The target was an Mth938-like domain-containing protein, and its binding partner was a 79-residue helical minibinder.

Target sequence: MKITHYSFGKIVVDGNEYTQDLIVFPDKIFPSWWRKEGHCLCIEDLAEVLKNNVNILVVGTGAYERMRVPASLIEELKQKGIETFVSNTEKAVDLFNQFMDEGKNVAGAFHLTC

Starting binder: SRVLLRELIPLLTYLIRRYSRRYYREFKRLIQKVKSKITPEQEEELEKIAKAALKKDRPEEIEEIIEIIIEILKKIAKA

This is the structural model for those sequences.
Amino acid sequence: MKITHYSFGKIVVDGNEYTQDLIVFPDKIFPSWWRKEGHCLCIEDLAEVLKNNVNILVVGTGAYERMRVPASLIEELKQKGIETFVSNTEKAVDLFNQFMDEGKNVAGAFHLTC
Amino acid sequence: SRVLLRELIPLLTYLIRRYSRRYYREFKRLIQKVKSKITPEQEEELEKIAKAALKKDRPEEIEEIIEIIIEILKKIAKA
Repeated sequence: MKITHYSFGKIVVDGNEYTQDLIVFPDKIFPSWWRKEGHCLCIEDLAEVLKNNVNILVVGTGAYERMRVPASLIEELKQKGIETFVSNTEKAVDLFNQFMDEGKNVAGAFHLTC
Repeated sequence: SRVLLRELIPLLTYLIRRYSRRYYREFKRLIQKVKSKITPEQEEELEKIAKAALKKDRPEEIEEIIEIIIEILKKIAKA
């Protein structure tokens, strides 16, 4: 799984274009990622991540970082064995690709717009 | 060049009137200040953002994008 492009509202993964928020796993994509509170990430939003037994979660909070990731959520994920990295989506895409190149079991949860 | 700005203003006007009418008066005022200050790079970025709004189905997502557009215009007008 390789992300070759990100711009405001668009991501290209393995040659396929997506315009909705998504979660990218090493071997599959969860498209049309919907969140309970659109601007504040919670554990219920990450059910697909928890199902897939990843060790690392990279969170892209939007081009303008409008999605918040509470410290309590990061701690809860850590207690479940998931190390979490949070940044704007451009940087998050780069970090996801880096972890993939390193052979890590990583998921990327990407907010594509604000 | 002014070609991009000519196309961008109608698109932004449409989005604001339809999805975030409360910004319309402020938008009109900002555009007058922005015309002499905006760079081609800023125009291109605003066009990308406005076009992304056209691809959204939910009004609240479109309104959030419009808020970002207004913030960008404010920064340009202030510079």

The site lay in the target's loops and included the aromatic Phe8 and Tyr64, the basic Arg66 and the terminal Cys114. All structures were predicted, and every binding outcome was computed from their interfaces rather than measured. Each variant was built on the running best, initially the starting binder, and compared with it.

E64R+I65K, in helix 4, was expected to reduce affinity greatly. The binder's Glu64 had formed a salt bridge with the target's Arg66, while Ile65 had rested against Phe8 and Cys114. The variant could not be placed reliably, perhaps because it put positive charges near an arginine and a nonpolar patch.

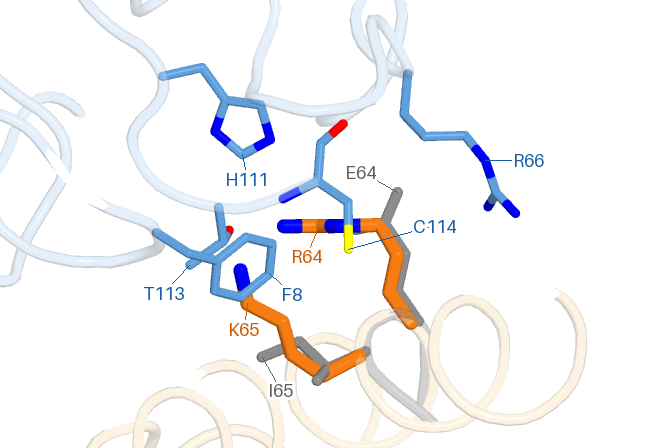
E64R+I65K overlaid on the earlier pose, with old side chains gray, new ones orange, and target residues, including Phe8, Arg66 and Cys114, blue. Throughout, dashed lines are the polar contacts of just the one model drawn; the text goes by what most predictions agree on, which may be fewer bonds.

P10R+S20M, in helix 1 and a loop, gave a better predicted binder and became the running best. Neither position engaged the target consistently before or after. Elsewhere, the binder's Lys55 paired with the target's Glu17 and Ile65 reached Thr113, while Glu64 and Glu67 lost their salt bridges to Arg66. The benefit was presumably indirect.

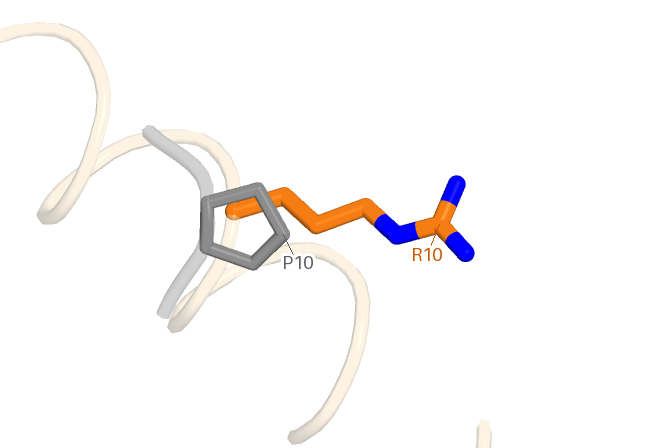
P10R, with no target residue near enough to be drawn.

The predicted effect of R58W+I68L was negative. Arg58, in a binder loop, had lain against the target's Trp34, whereas tryptophan found no lasting contact. In helix 4, Leu68 kept isoleucine's contacts with the target's Tyr64 and Cys114 and added Phe8. Neither this nor a new hydrogen bond from the binder's Lys56 to Gln20 appeared to compensate.

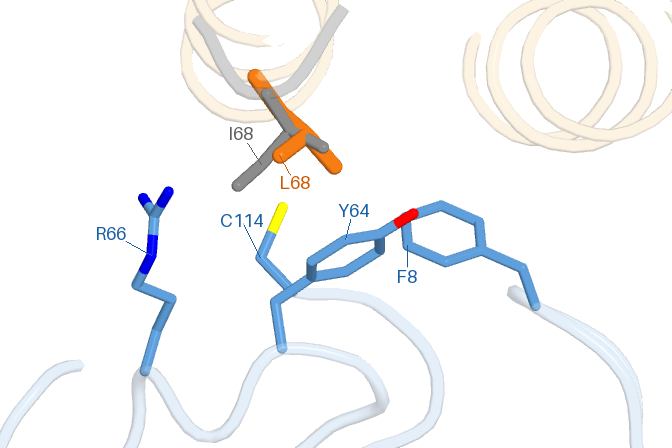
I68L among the target's Phe8, Tyr64, Arg66 and Cys114.

I68W+E71Q, in helix 4, was less likely to bind, by the model. Neutral Gln71 gave up the salt bridge to the target's Arg66. Trp68 reached that arginine, but the binder's Glu64 and Ile65 parted from Cys114 and Phe8, respectively, suggesting that the bulky ring displaced its neighbours.

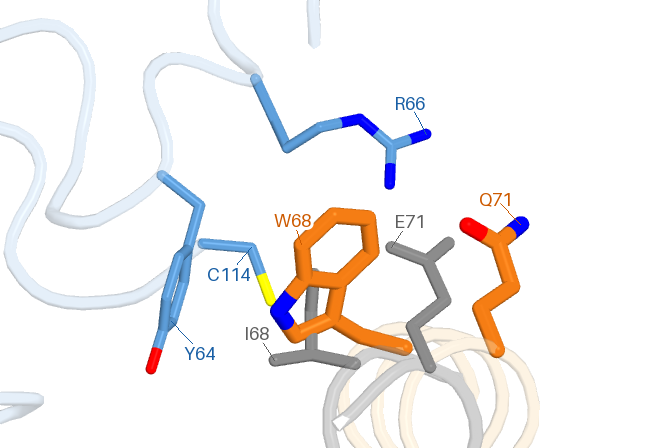
I68W+E71Q beside the target's Tyr64, Arg66 and Cys114.

A52V+I68L was expected to enhance affinity and was carried forward. Val52, in helix 3, offered the target's Phe8 a larger nonpolar side chain, and Leu68 again reached that ring. The binder's Glu61 gained contact with Trp34 and Ile72 with Tyr64, although links to the target's Glu17, His39 and Thr113 disappeared. Since I68L had also appeared in a poorer variant, the difference probably lay in adding Val52, retaining Arg58, or both.

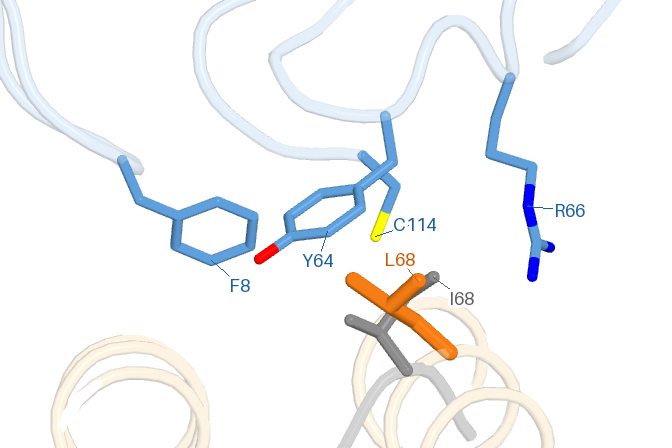
I68L with the target's Phe8, Tyr64, Arg66 and Cys114.

E61Y+E67W, in helix 4, produced a poorer predicted binder. Tyr61 only grazed the target's Trp34, against which glutamate had packed, and the binder's Arg58 lost that ring too. Trp67 did not keep glutamate's faint contact with Arg66, so the added aromatic bulk brought no new packing.

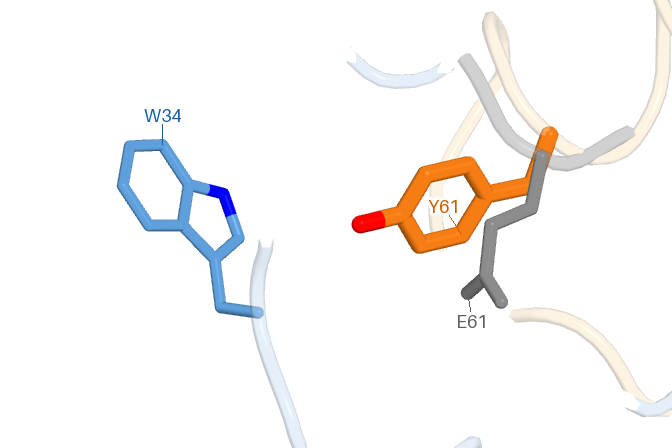
E61Y next to the target's Trp34.

E45T+E67D left predicted affinity about the same and was not retained. Glu45, in helix 3, had packed against and hydrogen-bonded to the target's Tyr64, which threonine merely brushed, while Asp67 made no persistent contact. Both glutamates therefore seemed dispensable here.

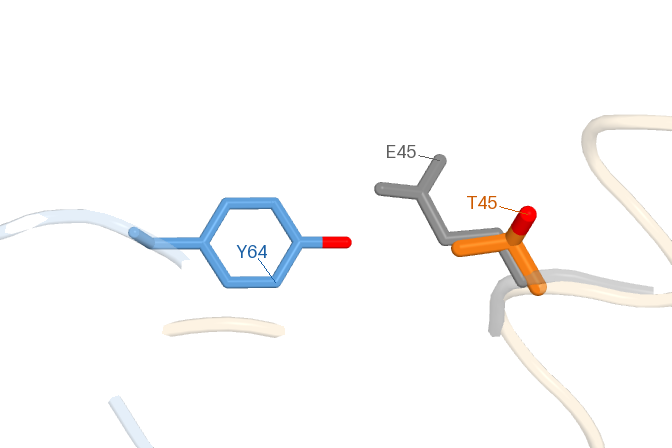
E45T next to the target's Tyr64.

For I49L+R58V, the predicted effect was neutral, and the running best stood. Leu49, in helix 3, met the target's Phe8 and Tyr64 as isoleucine had. The binder's positions 58 and 61 both lost Trp34, and Leu68 lost Phe8, implying that these contacts were not strictly required.

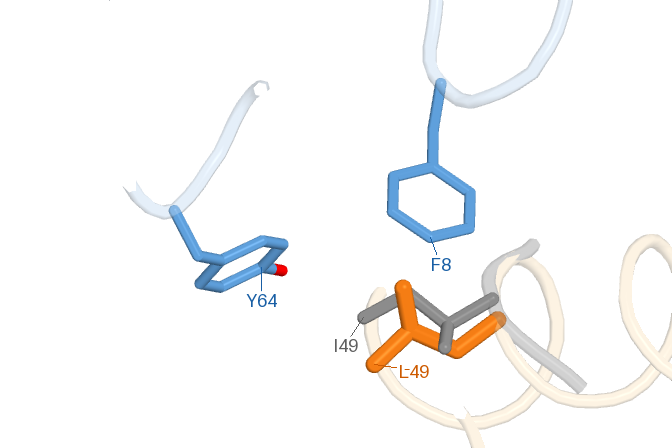
I49L with the target's Phe8 and Tyr64.

I49F+I65V was expected to reduce affinity. Phe49 still met the target's Phe8 and Tyr64, Val65 settled against Phe8, and the binder's Glu64 gained hydrogen bonds to His111 and Thr113. Ile72, however, lost Tyr64. Crowding by the new ring was possible, but the contacts did not clearly explain the result.

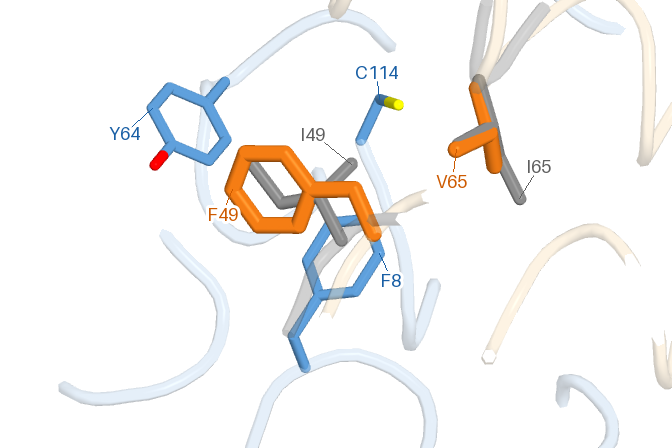
I49F+I65V near the target's Phe8, Tyr64 and Cys114.

With R58E+E64K, the design was far less likely to bind, by the model. Arg58 had touched the target's Trp34 and Glu64 its Cys114, but the charge reversals left no dependable binding pose. As with E64R, a cation at 64 may have been unwelcome near Arg66, although neither substitution was tested alone.

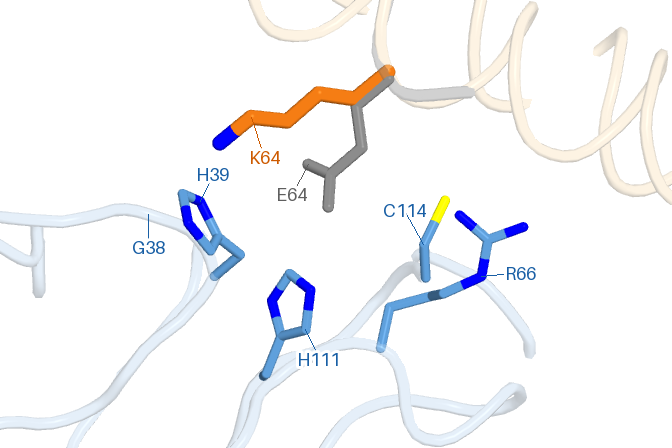
E64K overlaid on the earlier pose, near the target's His39, Arg66, His111 and Cys114.

E61N+I72V, in helix 4, had a strongly negative predicted effect. Asn61 left the target's Trp34 and only skimmed Thr113, while Val72 no longer held Tyr64. The shorter side chains may have lacked the reach to engage these rings.

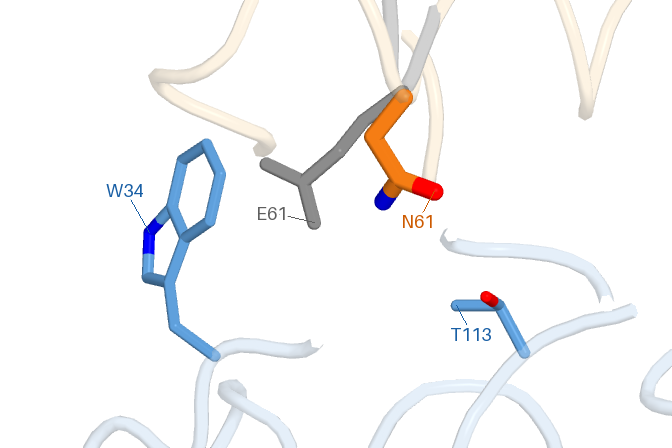
E61N with the target's Trp34 and Thr113.

E64D+E71D yielded a better predicted binder, which became the running best. Where Glu64 had leaned on the target's Cys114, Asp64 packed against His39 and hydrogen-bonded to it. Asp71 preserved the salt bridge with Arg66. Aspartate keeps the charge on a shorter side chain, which plausibly suited His39, though the two substitutions were not separated.

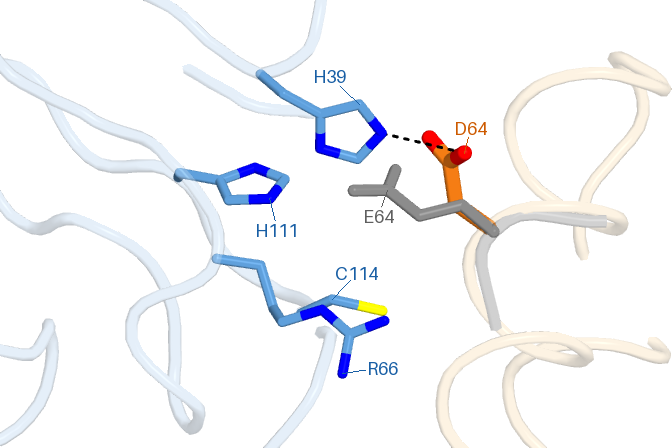
E64D among the target's His39, Arg66, His111 and Cys114.

E45V+R58L was expected to reduce affinity sharply. Glu45 had engaged the target's Tyr64 and Arg58 its Trp34, and the variant had no trustworthy placement. Because threonine at 45 and valine at 58 had been tolerated in separate variants, neither lost contact alone explained this.

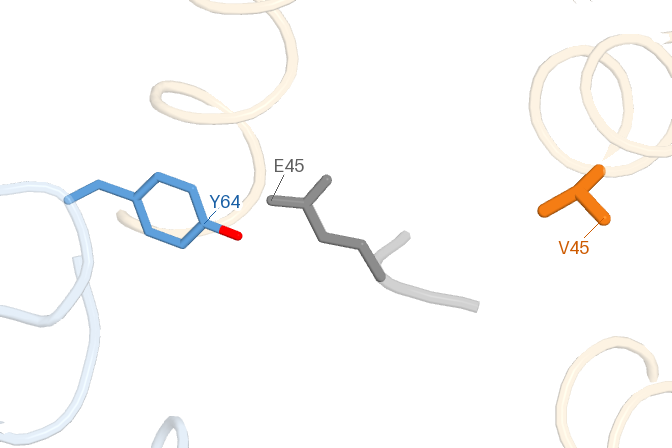
E45V overlaid on the earlier pose, beside the target's Tyr64.

R58Y+L68A was a much poorer predicted binder. Tyr58 did not hold the target's Trp34, and Ala68 kept Cys114 but lost Phe8 and Tyr64. Truncating the leucine probably left a gap in the hydrophobic centre, which new salt bridges from the binder's Asp64 and Glu67 to Arg66 did not offset.

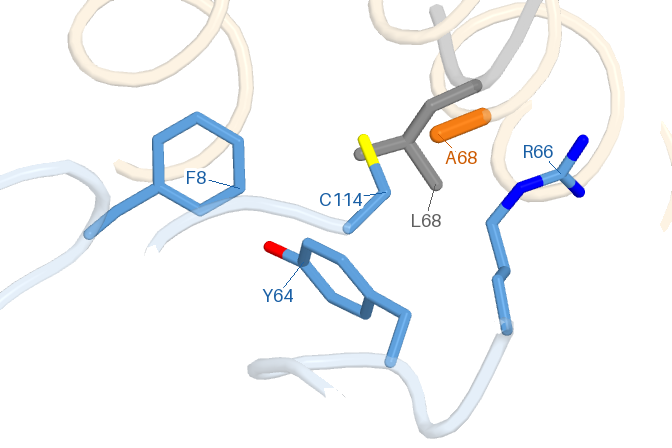
L68A among the target's Phe8, Tyr64, Arg66 and Cys114.

The predicted effect of I49Y+L68F was strongly negative. Tyr49 retained its packing and added a hydrogen bond to the target's Tyr64, but Phe68 exchanged Phe8 for Arg66, and the binder's Ile72 lost Tyr64. As with Phe49 and Trp68 earlier, rigid rings seemed to fit this surface less well than branched aliphatic side chains.

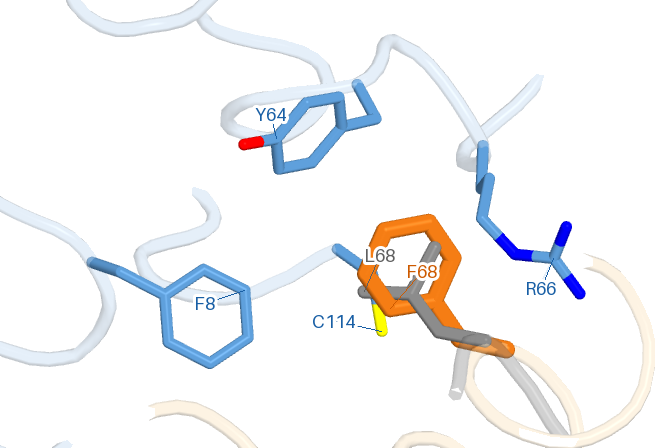
L68F beside the target's Phe8, Tyr64, Arg66 and Cys114.

V52A+E61D made binding less likely, by the model. Ala52 still touched the target's Phe8, but with a smaller side chain, and Asp61 lost Trp34, although the binder's Ile65 gained Thr113. Either shortening could have been responsible.

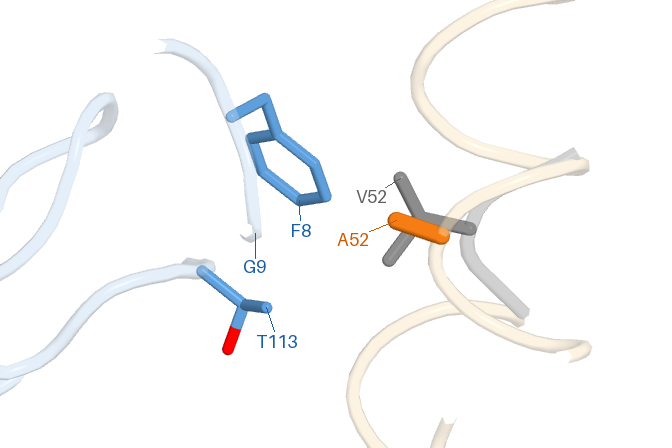
V52A near the target's Phe8, Gly9 and Thr113.

The overall best design carried P10R+S20M+A52V+E64D+I68L+E71D. It was a far better predicted binder than the starting design, and its interface was modelled with confidence.

Final binder: SRVLLRELIRLLTYLIRRYMRRYYREFKRLIQKVKSKITPEQEEELEKIAKVALKKDRPEEIEDIIELIIDILKKIAKA

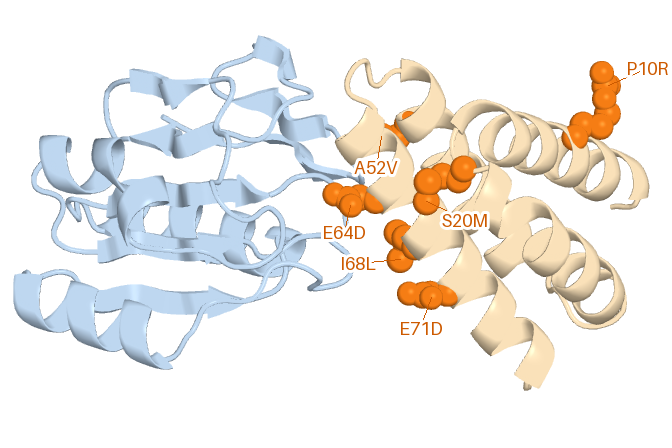
The final complex, with the target pale blue, the binder pale orange and side chains that differ from the start as orange spheres.

Overall, the predictions favored a binder that covered the target's Phe8, Tyr64 and Cys114 with branched aliphatic side chains: Ile49 and Val52 from helix 3, and Ile65, Leu68 and Ile72 from helix 4. Around this centre they favored acids, with Asp64 facing the target's His39, Asp71 paired with Arg66 and the longer Glu61 lying against Trp34. The binder's Glu45, Lys56 and Arg58 completed the rim at Tyr64, the Thr19 backbone and Trp34, respectively. Positions 45 and 58 tolerated some change, but no variant altering them improved the prediction. The features to avoid, each inferred from paired substitutions, were positive charge at 64 or 65, aromatic rings at 49 or 68, smaller side chains at 52, 68 or 72, replacement of Glu61, and loss of the acid at 71.